# A nanobody at the methionine patch of a sterol-binding domain

One methionine, set on a helix between a phenylalanine and a threonine, is the centerpiece of this site. It belongs to our target, a bacterial SCP2 sterol-binding domain-containing protein, and our binder is a 121-residue nanobody. Every structure and outcome here is computed, so what we learn about binding is a prediction and has not been measured.

Target: MRRSTTPMATQYHCTIADETIAVQLGKHEKPSITISMNESDYLDMINGKLNGQMAFMTGKLKIAGDMGLALKLQSLFKSRVGGTPATTVQQVIDGMAENFNKDASKGLNAIYQFDLA

Starting nanobody: QVQLVESGGGLVQAGGSLRLSCAASGRSFSILPGGWFRQAPGKEREFVAVVNWSDGPTDYAHSVKGRFTISRDNAKNTVYLQMNSLKPEDTAVYYCAVLVIYYGGRMALYWGQGTQVTVSS

The predicted pose of the binder on its target:
Amino acid sequence: MRRSTTPMATQYHCTIADETIAVQLGKHEKPSITISMNESDYLDMINGKLNGQMAFMTGKLKIAGDMGLALKLQSLFKSRVGGTPATTVQQVIDGMAENFNKDASKGLNAIYQFDLA
Amino acid sequence: QVQLVESGGGLVQAGGSLRLSCAASGRSFSILPGGWFRQAPGKEREFVAVVNWSDGPTDYAHSVKGRFTISRDNAKNTVYLQMNSLKPEDTAVYYCAVLVIYYGGRMALYWGQGTQVTVSS
Repeated sequence: MRRSTTPMATQYHCTIADETIAVQLGKHEKPSITISMNESDYLDMINGKLNGQMAFMTGKLKIAGDMGLALKLQSLFKSRVGGTPATTVQQVIDGMAENFNKDASKGLNAIYQFDLA
Repeated sequence: QVQLVESGGGLVQAGGSLRLSCAASGRSFSILPGGWFRQAPGKEREFVAVVNWSDGPTDYAHSVKGRFTISRDNAKNTVYLQMNSLKPEDTAVYYCAVLVIYYGGRMALYWGQGTQVTVSS
């Protein structure tokens, strides 16, 4: 099969319950919140180059569903500022379990869908 | 509840200037970003400018860079938009918007009523 020149979209979701996280590729049928961004903006946000609230206000970050969950997301993972920047979405996904802040997730039962273009 | 009071709109000739103000009021909140959007008749609302309340960066729509400046006064909970070198295509209703985080962690987006800016040729 020939390689496409069109950038591939990445869809994945995080299921958070009982102070644990499960990350799966693909689209969840009933997410609590859907977060949509271009992949480059997403990586900039993860690496601390783009503030999440600014991204939302400018339309670079689109939110569908429970907006309170978007704010909570910021506390659920360790910052990458000062560390090695992620250069692919897969690197971010591969590190999510290790970066997950279980204490901040107490009482949270939610499914975060990420739709990255 | 957060209330937004916009002012400063009006009629101005091309090349002129206006300064818009948006004062936010309410109890026990933190306003992280504040921004301006605009909507011309028959068009969708579009982003104009945003500033982070706590010391974040500013950002602008490409069409207004170098002509518009967003700023804030934290003591007054007010966001300003200085509009210079105005063009007829800047004619629109301008809306203030703020993202509010309550002490319980709940987030809400609030919009002003809008103020008309009309730029004549």

Numbering runs sequentially along each chain, with no antibody scheme. The central methionine is the target's Met57, and the nanobody surrounds it with Pro33, Phe37, Val50 and Leu109. The target's Gln53, Met54, Phe56 and Thr58 extend the patch, with Lys60 in a loop and Met67 and Leu71 on a further helical stretch.

Edits always refer to the nanobody. Each variant is built on and compared with the template, the best design so far.

## The loops around the methionine patch

What happens when N52I puts a hydrophobic side chain into CDR2?

Result: The edit is expected to reduce affinity. Asn52 lies against the target's Met54, but with isoleucine the model cannot place the nanobody reliably. A methionine neighbor might seem to invite a greasy partner, yet the small amide may fit better or help shape the loop.

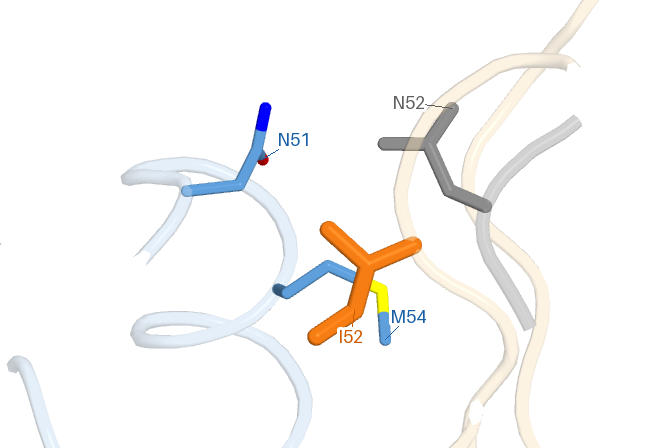
N52I, laid onto the earlier pose near the target's Asn51 and Met54, with the old side chain gray, the new one orange and target residues blue. These views use one predicted model apiece and draw its polar contacts as dashes; the text goes by what most predictions agree on, which may be fewer bonds.

What about Y103V, which trades a CDR3 ring for a small branched group?

Result: Affinity is expected to fall. Tyr103 has no lasting contact with the target, so contacts do not explain why the valine variant lacks a dependable pose.

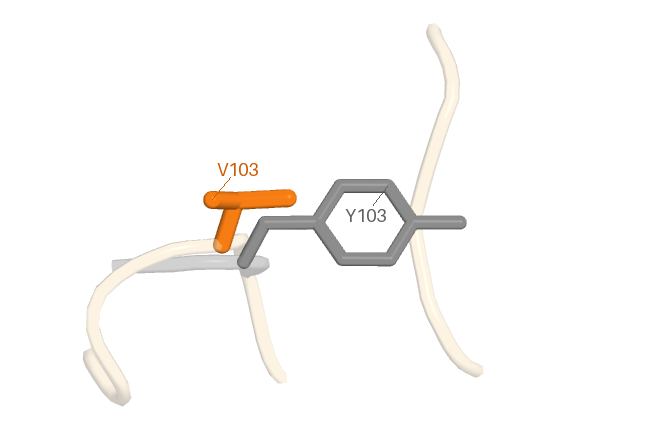
Y103V, with no target residue close enough to draw.

How does the polar edit P33Q fare in CDR1?

Result: We expect reduced affinity. Pro33 rests on the target's Gln53 and Met57, and with glutamine the docking becomes uncertain. A longer, polar side chain probably suits this snug spot less well than a compact hydrocarbon.

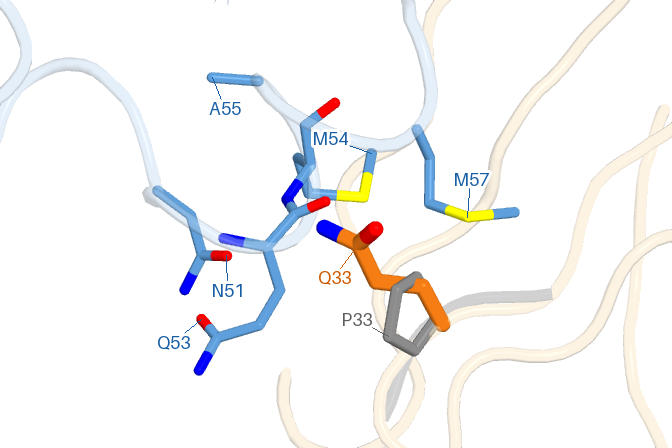
P33Q, overlaid on the earlier pose beside the target's Gln53, Met54 and Met57.

Does L99M, a swap between two hydrophobes in CDR3, matter?

Result: It is expected to lower affinity. Leu99 sits against the target's Gln53 and Phe56, while the methionine variant has no convincing placement. Leucine's branched shape may matter as much as its hydrophobicity.

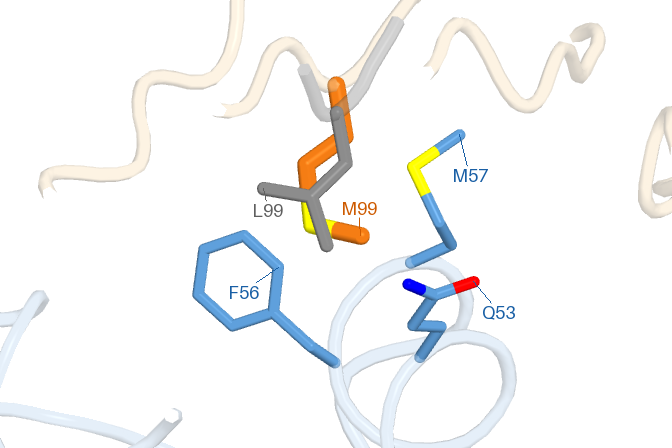
L99M with the target's Gln53, Phe56 and Met57.

What does V51F do by bringing a ring into CDR2?

Result: Weaker binding is predicted. Val51 only grazes the target's Met54, and phenylalanine leaves the arrangement of the complex unresolved. This position may mainly support the loop, with little room for bulk.

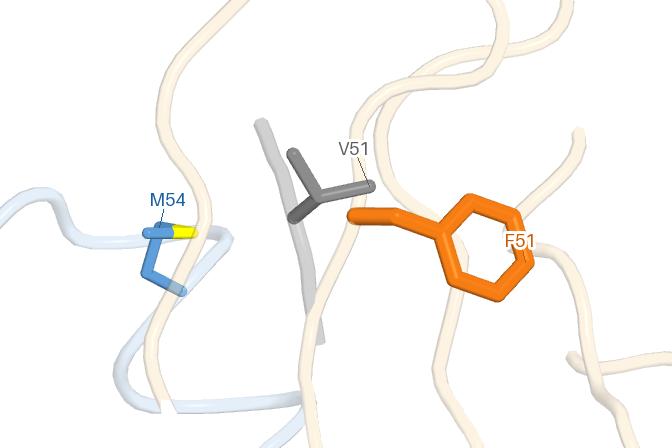
V51F near the target's Met54.

And a ring in CDR3, through L109Y?

Result: This variant is expected to lose affinity. Leu109 covers the target's Phe56 and Met57, but no trustworthy pose emerges with tyrosine. Its rigid ring and hydroxyl may be hard to accommodate on that nonpolar surface.

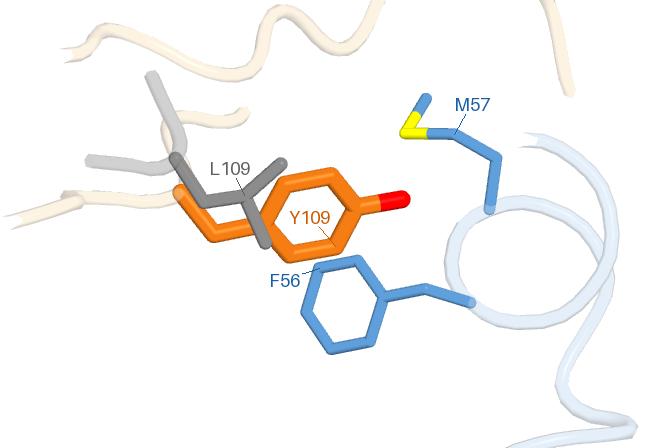
L109Y beside the target's Phe56 and Met57.

## The base of CDR3 and the margins of the patch

What follows from changing two neighbors, V98W+L99M?

Result: Together they are expected to reduce affinity. Val98 skims the target's Met57 and Leu99 meets Gln53 and Phe56, whereas the double variant cannot be docked with confidence. L99M is unfavorable alone, so we cannot tell what tryptophan contributes.

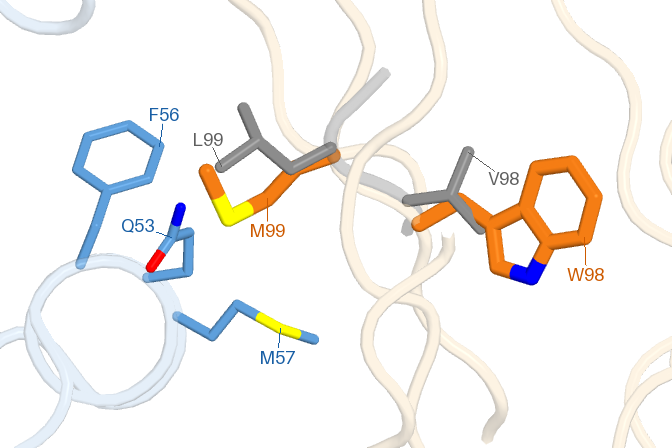
V98W+L99M with the target's Gln53, Phe56 and Met57.

How does T58I, which removes a hydroxyl from CDR2, turn out?

Result: Expected affinity goes down. The nanobody's Thr58 makes only glancing contact with the target's Met54, and the isoleucine variant's position is unclear. So faint a contact does not account for the loss.

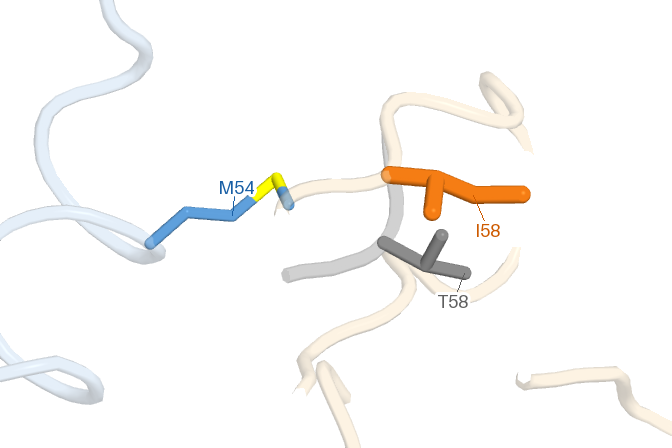
T58I near the target's Met54.

What if G34Y gives a CDR1 glycine a side chain?

Result: The change is expected to weaken binding. Gly34 just reaches the target's Met57, and with tyrosine the model finds no reliable fit. Glycine may leave space that the methionine or the neighboring binder residues need.

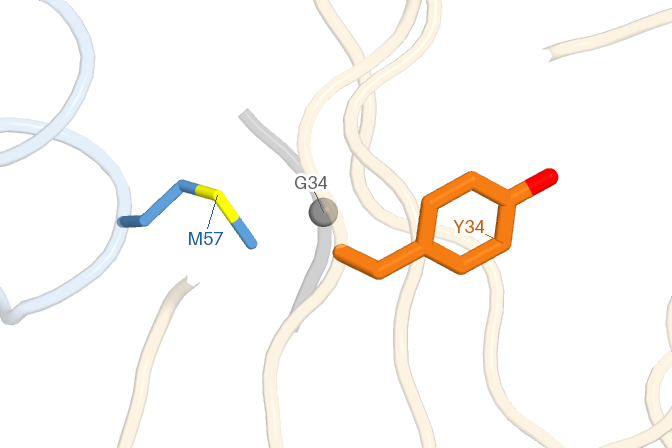
G34Y next to the target's Met57.

What does a single added hydroxyl do in A97S?

Result: It is expected to cost affinity. Ala97, at the foot of CDR3, brushes the target's Met57, and serine leaves the pose in doubt. Alanine's small, nonpolar methyl may be the better match for these surroundings.

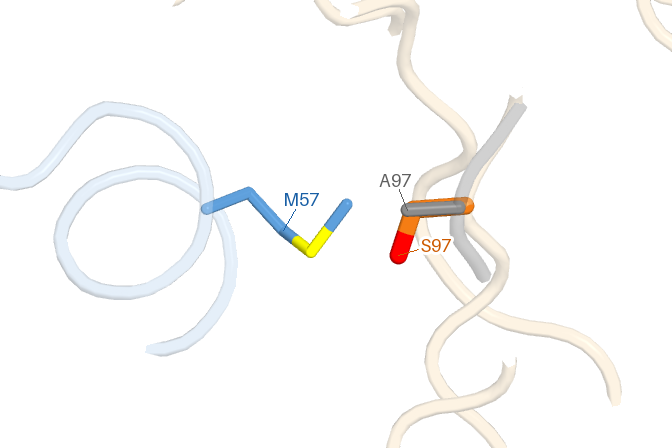
A97S, placed on the earlier pose near the target's Met57.

## The middle of CDR3

How does the loop respond to G104S?

Result: A drop in affinity is expected. Gly104 makes no consistent target contact, and the serine variant yields no credible complex. Contacts offer no explanation, though glycine may allow a turn that serine resists.

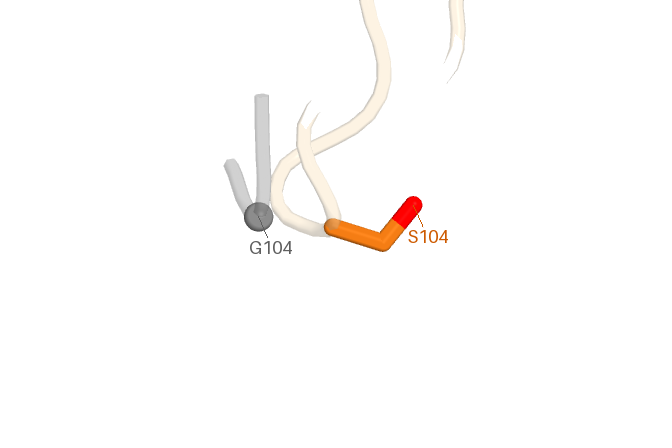
G104S, with no target residue within drawing range.

What about the next glycine, with G105Y?

Result: The edit is expected to enhance affinity, and this variant becomes the template. Both glycine and tyrosine touch the target's Leu71 only lightly, so no firm new contact explains the gain. The ring may steady the loop or offer some cover to the leucine.

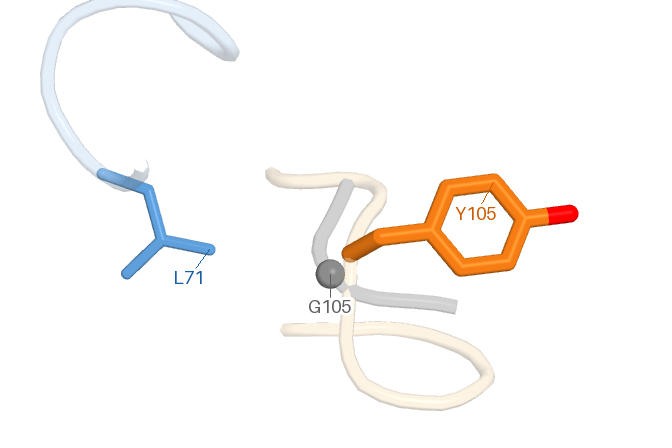
G105Y beside the target's Leu71.

What happens when I101R introduces a positive charge?

Result: Affinity is expected to rise, so Arg101 joins Tyr105 in the template. Like isoleucine, arginine lies against the target's Leu71, plausibly using its hydrocarbon stem while its charged tip stays in water. The nanobody's Tyr105 now also settles onto Leu71, although its Asp59 loses a salt bridge to the target's Lys60. Closer packing around Leu71 may outweigh that loss.

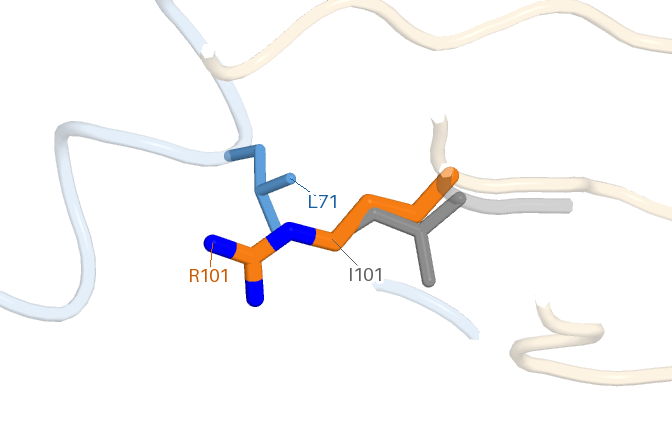
I101R with the target's Leu71.

## CDR1 and CDR2, with their CDR3 partners

How does arginine fare in CDR1, as G34R?

Result: A large reduction in affinity is expected. Arginine, like glycine, hardly meets the target's Met57. The nanobody's Pro33 gains contact with the target's Met54 and the Asp59 bridge to Lys60 returns, but Tyr105 loses a contact with the target's Lys72. Taken with G34Y, this suggests that bulk at position 34 disturbs the fit, even when some contacts are gained.

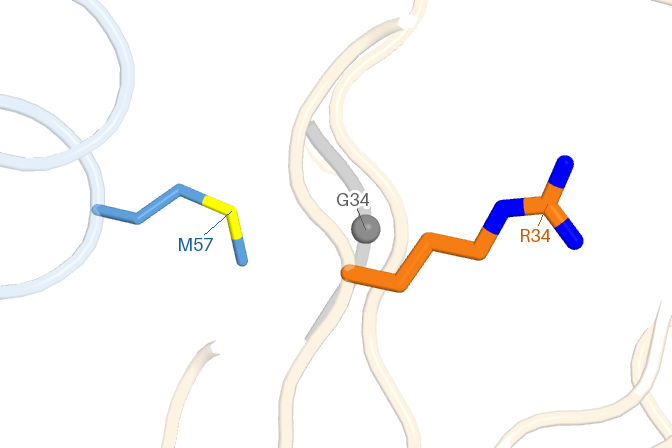
G34R near the target's Met57.

What comes of pairing edits in CDR1 and CDR3, L32N+A97M?

Result: The pair is expected to reduce affinity sharply. Leu32 leans on the target's Gln53 and Ala97 lies at the edge of Met57, while the variant has no well-defined pose. Lost nonpolar contact at 32 or crowding at 97 could be responsible, and we cannot separate them.

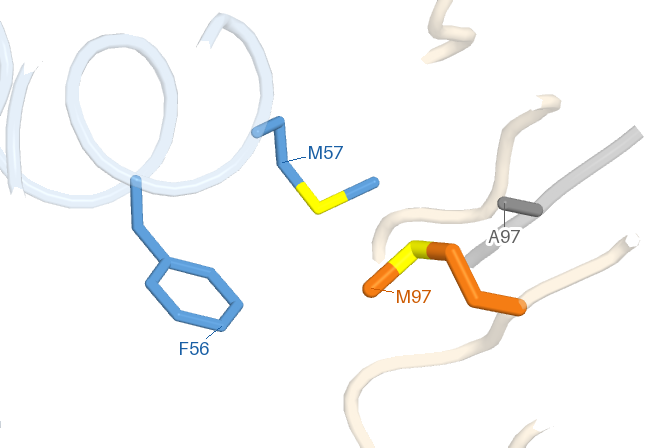
A97M, one edit of the pair, with the target's Phe56 and Met57.

And a pair spanning CDR2 and CDR3, P57T+Y103A?

Result: We expect enhanced affinity, and both edits enter the template. The nanobody's position 57 grazes the target's Met54 before and after, and position 103 still has no stable contact. The contacts leave the gain unexplained, and neither edit can claim it alone. Given Y103V, we cannot simply conclude that smaller is better at 103.

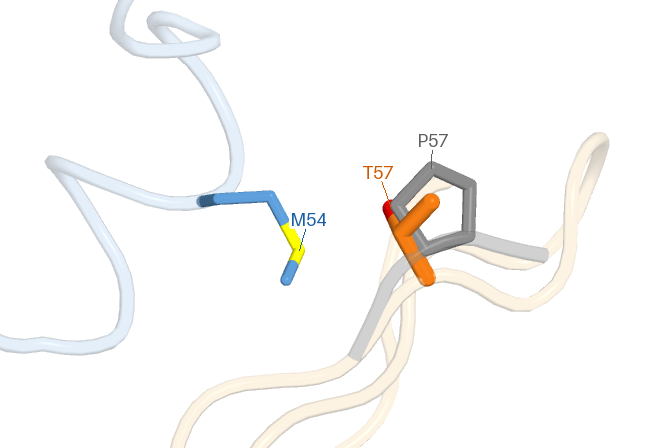
P57T, one edit of the pair, near the target's Met54.

What does V50Q do by placing an amide at the start of CDR2?

Result: Much weaker binding is expected. Val50 nestles against the target's Met54 and Met57, and glutamine leaves the model unsure where the nanobody sits. An amide enclosed by methionines would probably give up water without finding good hydrogen-bond partners.

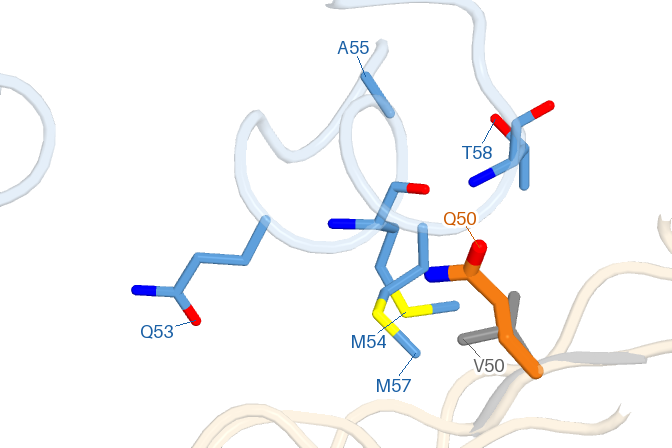
V50Q, superimposed on the earlier pose with the target's Met54, Met57 and Thr58 among the residues drawn.

How does P33V, a small branched replacement in CDR1, behave?

Result: It is expected to enhance affinity and is kept in the template. Valine retains proline's contacts with the target's Gln53 and Met57 and adds Met54. The nanobody's Leu99 gains Met57, while its Val50 shifts from Met57 to the target's Thr58. Unlike glutamine, valine stays compact and nonpolar, which likely lets it bridge the two methionines.

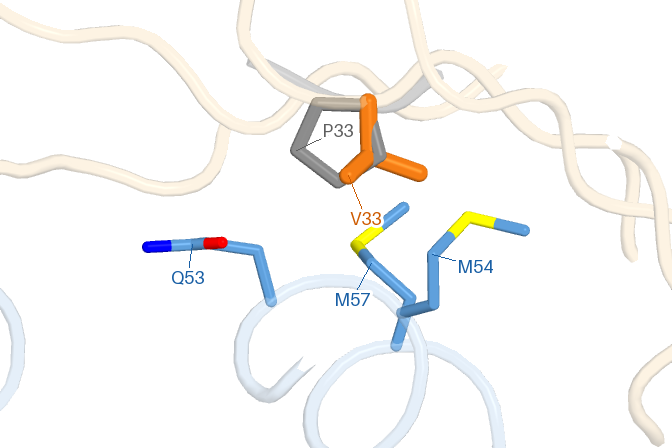
P33V among the target's Gln53, Met54 and Met57.

## The Leu71 flank

What if R101L exchanges the CDR3 charge for a hydrophobe?

Result: The exchange is expected to reduce affinity, so the template keeps arginine. Leucine makes only marginal contact with the target's Leu71, and the nanobody's Tyr105 loses its hold on the target's Lys72. Arginine is favored over both isoleucine and leucine, suggesting that reach or a water-friendly tip counts for more here than hydrophobicity alone.

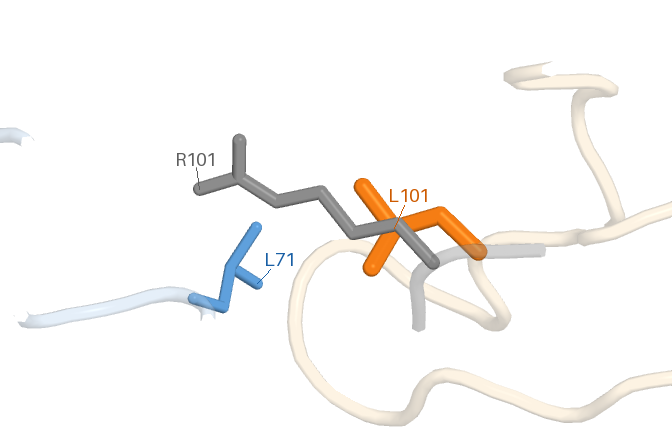
R101L beside the target's Leu71.

## The whole interface

The best design carries P33V+P57T+I101R+Y103A+G105Y. It is expected to bind far more strongly than the starting nanobody, and its interface is modelled with confidence.

Final nanobody: QVQLVESGGGLVQAGGSLRLSCAASGRSFSILVGGWFRQAPGKEREFVAVVNWSDGTTDYAHSVKGRFTISRDNAKNTVYLQMNSLKPEDTAVYYCAVLVRYAGYRMALYWGQGTQVTVSS

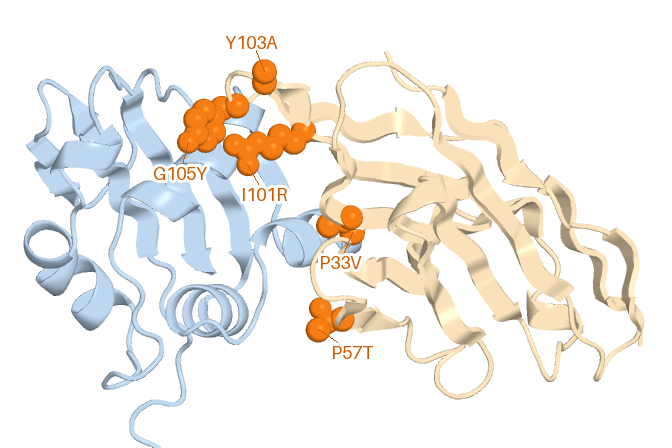
The final complex, with the target pale blue, the binder pale orange and the side chains that differ from the start as orange spheres.

So what does this target want from a binder? At the center, the predictions favor closely fitted nonpolar side chains. The binder's Val33 spans the target's Gln53, Met54 and Met57, and its Val50 meets Met54 and Thr58. Its Leu99 covers Gln53, Phe56 and Met57, with Leu109 also on Met57. The framework residues Phe37 and Phe47 contact the target's Met57 and Thr58 respectively, though neither is tested by an edit.

Around the edge, the predictions favor more varied chemistry. The binder's Arg101 and Tyr105, each combining a nonpolar body with a polar tip, lie on the target's Leu71, and the tyrosine also reaches Lys72. The binder's unedited Met107 covers Met67 and Leu71. In CDR2, Asn52 is preferred to isoleucine beside the target's Met54. Asp59 pairs with the target's Lys60 in the final model, although the presence of that bridge does not track with the outcomes.

The predictions argue against glutamine at binder positions 33 and 50, bulky replacements at 34, 51 and 109, and even modest swaps such as L99M, A97S and G104S. They favor keeping the side chains on the methionine patch compact and nonpolar, and placing long or aromatic ones with polar tips on the Leu71 flank.